# Shaping a minibinder for sodium/calcium exchanger regulatory protein 1-like

Target sequence: MALEEIKKKFGGKWKLDRSENFEDFLKEVGANVVMRKLAATSSPEMTISVEGDVIKIVIKSLVMTREENIKLGEEYESEMRGVKLSNVMVYEDGKLKIKSDPITSGYKAQQLDRDVVDGELVQVIKCGDVVCTRIFKKIE

Starting binder sequence: LLRIFISFFVDDPTPEQIKKFQPAFDIALDLYKEEIGGKGDPYDEEAFEKFLRRLFKPSALNIFYYILNQ

Modelled complex:
């Protein structure tokens, strides 16, 4: 069953270990040097759990804690500092894939994929032509 | 000045958060000092806050918050 697979594969607490192409990604999306430095010093924690048909993802960063409760295939909205996104998560090819489309004008569509490879959570963010990889290690 | 910088992001920062903000604050302060070019008080809180409001335009903050919560 997909949800049982997701619970076994993705469940737990994860801590950011390293990133690939993060500086260039931040430049491309318009972050200034001060914001790029602050993002680089942030080390988010991510907790993933599954209860029934709900996938719960909690991200604790330097500036806030964000919680999302997600049902596969069902559209859900997210909002951060006035930017609203419409999101759909699917489980495909062993990966959790999120397509995010801006509701608020002036922001770009994004694709965020999560997989677990050799015990590490690999997060790939695509926005336009820019791709960034962030890798988390399991801590619980 | 550090407290003013942090207040753009967090209201009651923990000591651990304050430490993590320091490197970015150092860069912001250097940029501010370059902008004033030795004219005026480099530690003027009101002027520094106005500089930060230009530095952290809404579009930049929105992208930043999105990135941090991925």

The target is a gastropod sodium/calcium exchanger regulatory protein 1-like, possibly one domain of it. The 70-residue binder starts with its first two helices against a target helix bearing V34, K37 and L38, and a target loop bearing L62 and V63. Its fourth helix and tail reach between the target's helices and strands, near target F25, R66 and M80. Every structure and binding verdict here comes from computation, not measurement.

## The second and fourth helices

Is P23→S + A28→E a gain or a loss for binding? Binder P23 rests on target K37 and T41, and binder A28 on target V34. Seemingly a large loss, by prediction, so the starting design stays. The mutant cannot be placed reliably, leaving its contacts unknown. A charge beside nonpolar target V34 may be costly, though losing the proline could also matter.

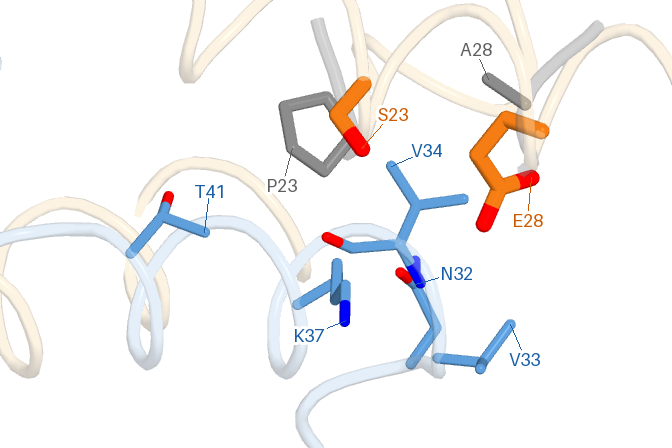
P23→S + A28→E laid onto the earlier pose near target V34, K37 and T41, with old side chains gray, new ones orange and target residues blue. Dashes in these pictures mark polar contacts in a single prediction; the description keeps to bonds found in a majority of the models.

Does Q17→E + Y66→I reduce modelled affinity? Binder Q17 hydrogen-bonds to the backbone of target L62, while binder Y66 touches target M80 and L85 and bonds to Q110. No, predicted affinity seems steady, and neither edit is kept. Binder E17 loses the backbone bond, the pose shifts, and I66 meets target F25, L26 and V29. This new hydrophobic contact may offset the losses.

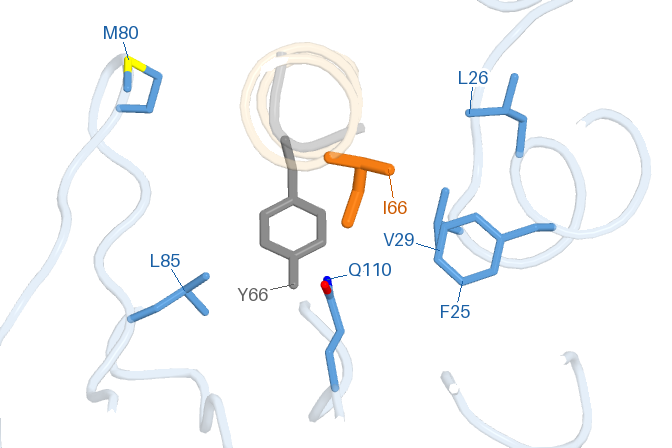
Y66→I with target F25, L26, V29, M80, L85 and Q110.

Does Q17→L + K20→A help or harm binding? Both old residues lie against target L62, and binder K20 also makes a backbone hydrogen bond to target T41 and sits near the like charge of target K15. It harms predicted binding and is dropped. Leucine still touches target L62 but its side chain cannot hydrogen-bond, and alanine hardly reaches the target. Those losses probably outweigh any relief from charge repulsion.

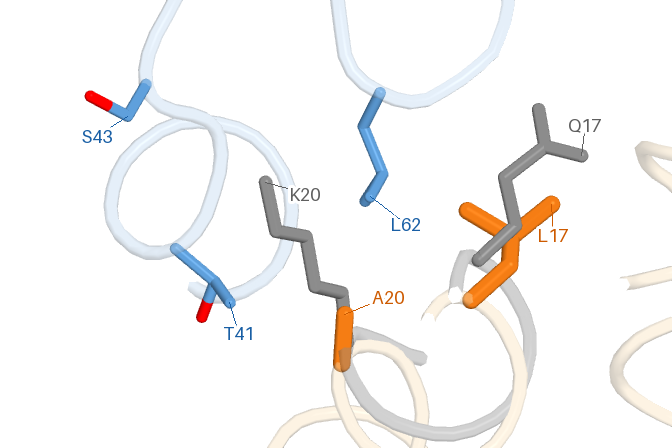
Q17→L + K20→A beside target T41, S43 and L62.

Up, down or flat: how does N62→A + Y66→F affect binding? Binder N62 touches target V83, and binder Y66 meets target M80, L85 and Q110. Up, in the prediction, making this the best design so far. Binder A62 adds target R81, while F66 gives up the Q110 bond and settles among target R66, S78, E79, M80, V83, L85 and Y107. Removing the hydroxyl may let the ring seat better, although alanine, which suits helices, could share the credit.

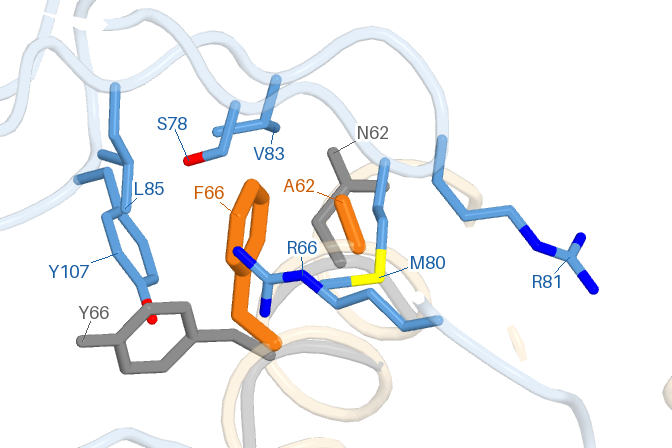
N62→A + Y66→F among target R66, M80, R81, V83, L85 and Y107.

Is F66→R + N69→L worse at binding than the best design so far? Binder F66 fills that pocket, and binder N69 bonds to target S61 and touches M64, R66 and M80. No, it is computed to be equivalent, and it is not adopted. The new arginine lies along target M80 and L85 and bonds to S100 and the K108 backbone. Leucine keeps the asparagine's packing without its bond. The arginine's polar contacts may compensate for the missing ring.

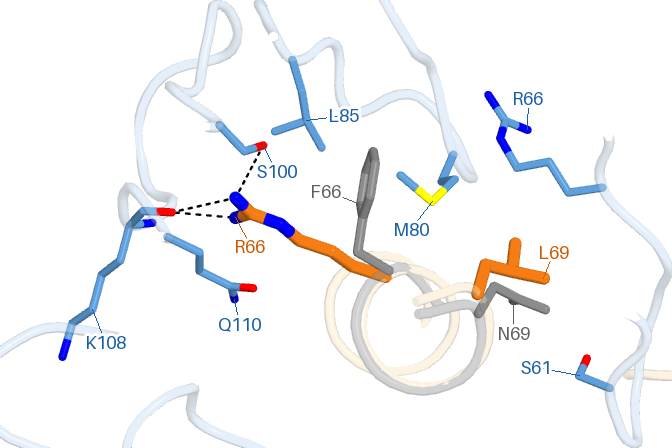
F66→R + N69→L with target S61, M80, L85, S100 and K108.

## The hydrophobic patches and the target's strands

Is F9→W + F21→R harmful or helpful to the complex? Both binder rings cover target L38, with F9 also on target V63 and F21 on target L62. Very harmful, as modelled, so both edits are discarded. Binder W9 keeps only target L38, R21 retains both neighbors, and binder Q17 loses its backbone bond. A charge on this greasy patch, a bulkier ring, or both may be responsible.

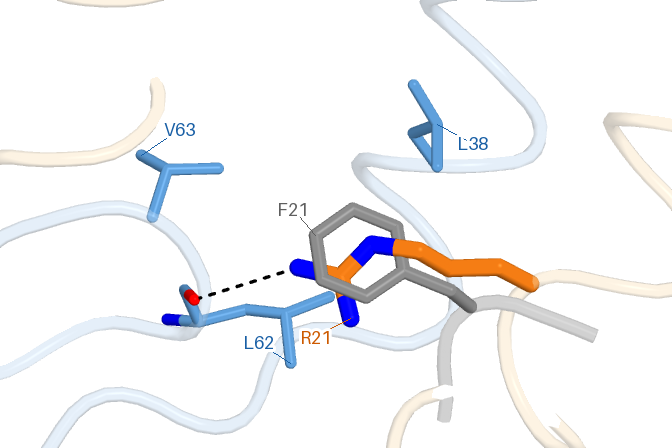
F21→R against target L38, L62 and V63.

Would you call L31→V + N69→Y a gain or a loss? Binder L31 only grazes target V33 and V34, while binder N69 bonds to target S61. A predicted loss, and the mutant is set aside. Valine makes no lasting contact. Tyrosine reaches target I59 and bonds to the M64 backbone, but the S61 bond goes and binder F64 leaves target A39. Fitting in the large ring may disturb packing elsewhere.

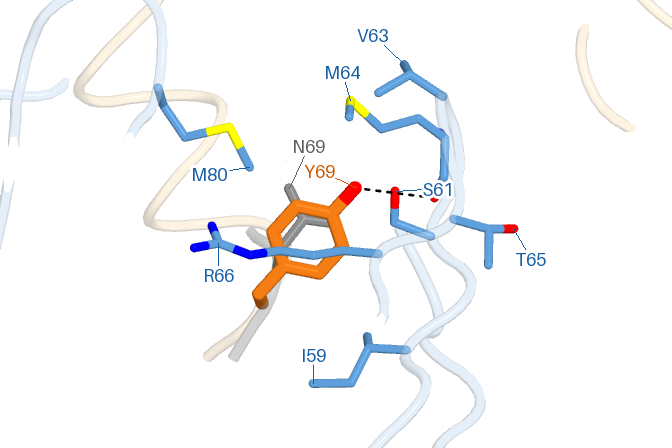
N69→Y near target I59, S61, M64, R66 and M80.

Does F56→V + I63→W reduce predicted affinity? Binder F56 covers target V34 and M35, and binder I63 sits against target V29 and Y107. Yes, computed affinity decreases, so nothing carries forward. Tryptophan keeps both partners and adds target C127, but valine loses steady contact. Uncovering the target helix plausibly costs more than the tryptophan returns.

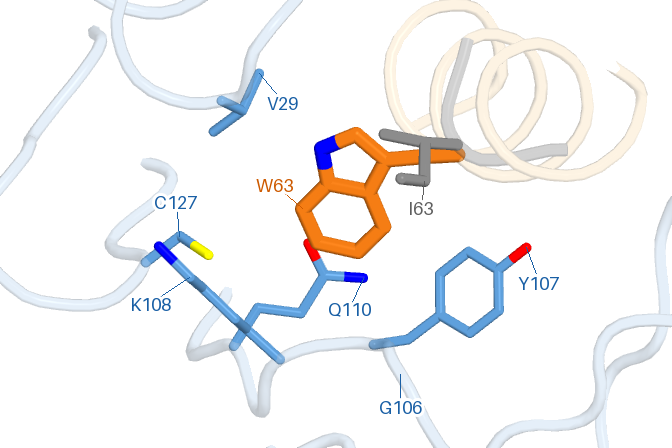
I63→W with target V29, Y107 and C127.

Plainly, does F66→Y + N69→Y help or harm? Binder F66 occupies the pocket around target M80, V83 and Y107, and binder N69 bonds to target S61. It harms modelled binding and is not kept. Binder Y66 holds only target M80 and L85, although Y69 bonds to target S61 and the M64 backbone. Both mutants with tyrosine at 69 fare worse, so the blame cannot be pinned on position 66 alone.

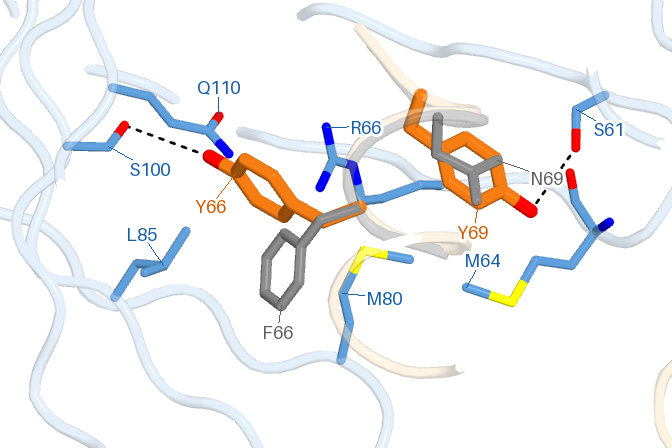
F66→Y + N69→Y beside target S61, M64, R66, M80 and L85.

## The fourth helix beside target R81

Does Y65→E + I67→A send binding up, down or leave it flat? Binder Y65 touches target V63, M64 and M80 and hydrogen-bonds to R81, while binder I67 meets target F22, F25, L26 and V29. Up, by prediction, and this becomes the best design so far. Binder E65 forms a salt bridge with target R81, while A67 only brushes its surroundings. The charge pair is a likely contributor, though a smaller residue at 67 may also help the helix settle.

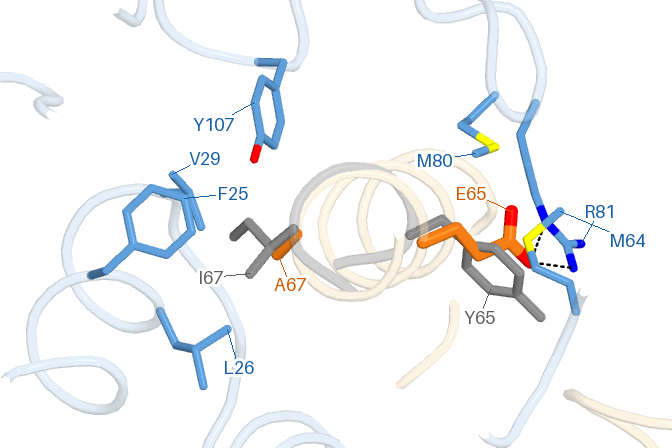
Y65→E + I67→A with target F25, L26, M64, M80 and R81.

Is E65→Y + F66→I expected to be a poorer binder than the best design so far? Binder E65 pairs with target R81, and binder F66 spans the pocket from target R66 to Y107. Yes, it is predicted to be worse, so E65 and F66 stay. Tyrosine offers target R81 a hydrogen bond in place of the salt bridge, and isoleucine misses target R66, S78 and E79. Either loss could explain the decline.

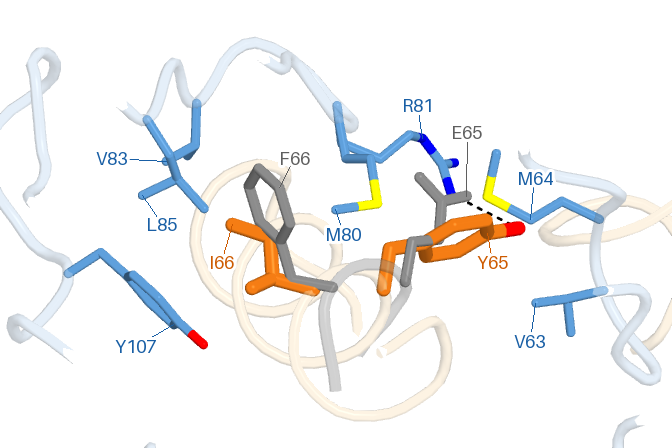
E65→Y + F66→I among target M64, M80, R81, V83, L85 and Y107.

## The second and third helices

Is L29→R + E45→P harmful or helpful? Both binder residues lack a stable contact with the target. The predicted effect is roughly neutral, and the edits are left behind. The replacements also stay clear of the target, which probably explains why such sharp chemical changes matter so little.

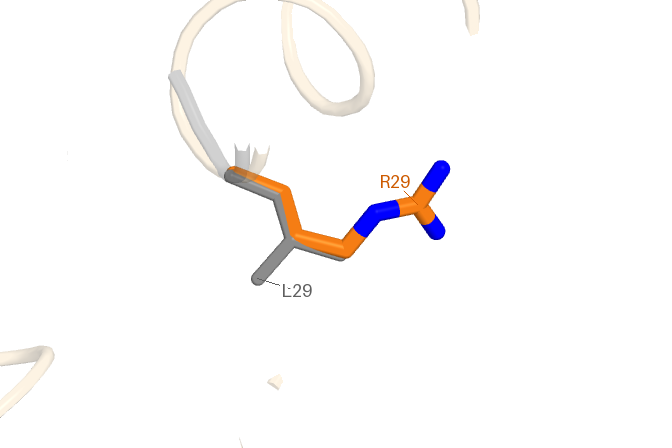
L29→R, with no target residue near enough to draw.

Is I27→L + E46→A a gain or a loss? Binder I27 now touches only target K37, and binder E46 has no steady partner on the target. Seemingly a gain in computed binding, and both edits carry forward. Binder L27 reaches target V33 and V34 as well as K37, while A46 stays off the interface. Leucine branches farther from the backbone and may fit this ridge better, though an indirect effect of alanine remains possible.

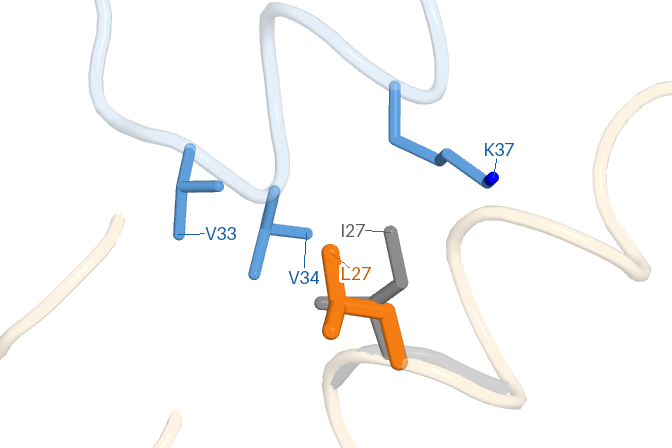
I27→L against target V33, V34 and K37.

## The tail and the flanks of the fourth helix

Does L55→F + Q70→S reduce predicted affinity? Binder L55 makes a backbone hydrogen bond to target N32. Binder Q70 bonds to target Q110, touches L112 and I125, and makes a backbone bond to Q123. Yes, affinity is expected to fall, and the mutant is dropped. Phenylalanine adds packing against target N32 and V34, but serine keeps only the Q123 bond. Its side chain is probably too short to stand in for glutamine.

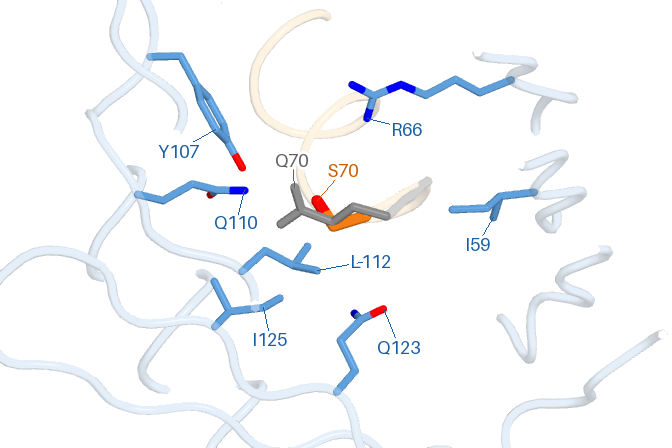
Q70→S near target Q110, L112, Q123 and I125.

Does F56→W + E65→V help or harm binding? Binder F56 lies on target V34 and M35, and binder E65 pairs with target R81. It harms predicted binding greatly, and neither edit stays. Tryptophan keeps the same partners, while valine touches target R81 without a salt bridge. Losing the charge pair is a plausible cause, though the bigger ring may contribute.

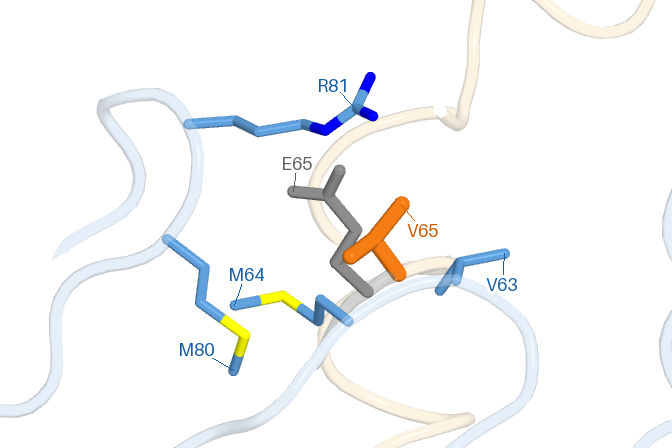
E65→V with target V63, M64, M80 and R81.

Up, down or flat for L55→R + I63→V? Binder L55 has its backbone bond to target N32, and binder I63 touches target V29 and Y107. Flat, as computed, leaving the best design so far unchanged. Both replacements preserve those contacts, presumably because a backbone bond needs no particular side chain and valine resembles isoleucine.

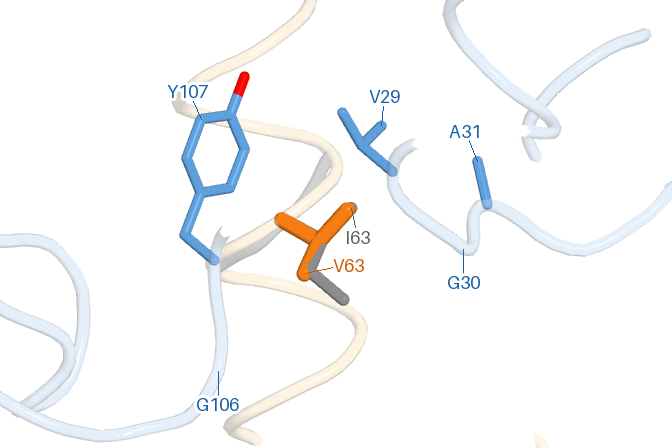
I63→V beside target V29 and Y107.

## The target loop at L62

Is Q17→E + F21→L worse at binding than the best design so far? Binder Q17 bonds to the backbone of target L62, and binder F21 bridges target L38 and L62. Yes, it is predicted to be far worse and is discarded. Glutamate scarcely reaches target L62, leucine loses target L38, and binder N69 loses its bonds to target I59 and S61. Q17→E appeared earlier in a neutral mutant, which casts suspicion on the lost ring without isolating it.

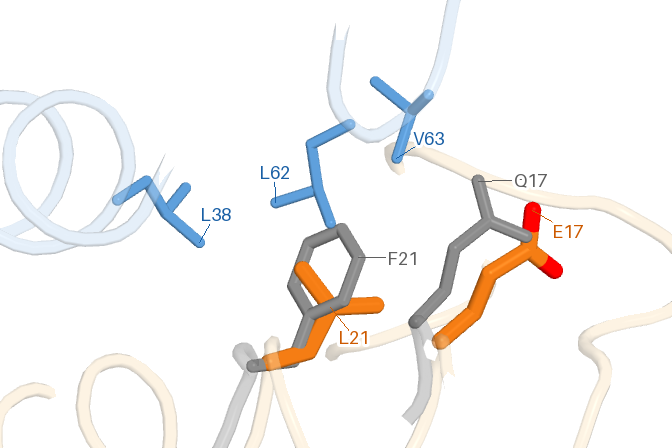
Q17→E + F21→L near target L38, L62 and V63.

## The whole interface

The best design overall: LLRIFISFFVDDPTPEQIKKFQPAFDLALDLYKEEIGGKGDPYDEAAFEKFLRRLFKPSALAIFEFALNQ

It carries I27→L + E46→A + N62→A + Y65→E + Y66→F + I67→A. Its predicted binding is far better than that of the starting design, and its interface is modelled with confidence.

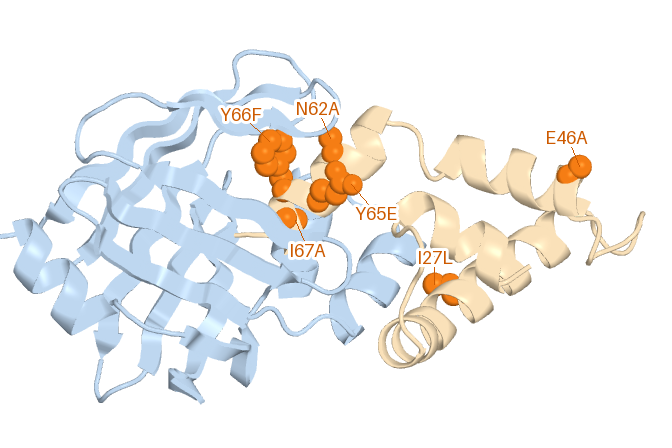
The final complex, with the target pale blue, the binder pale orange and side chains that differ from the start as orange spheres.

Because the edits come in pairs, preferences at single positions are inferences. The predictions favor a hydrophobic cover for target V34, M35, L38, L62 and V63, built from binder phenylalanines at 9, 21 and 56 and leucine at 27. On the fourth helix, they favor glutamate at 65 facing target R81, phenylalanine at 66 beside target M80, and small residues at 62 and 67. Arginine may also serve at 66, and valine at 63. Amide side chains at binder 17, 69 and 70 supply hydrogen bonds.

The predictions disfavor mutants that put charge at binder 21 or 28, shrink the rings at 21 or 56, remove the acid at 65, place tyrosine at 69, or shorten the side chains at 20 or 70.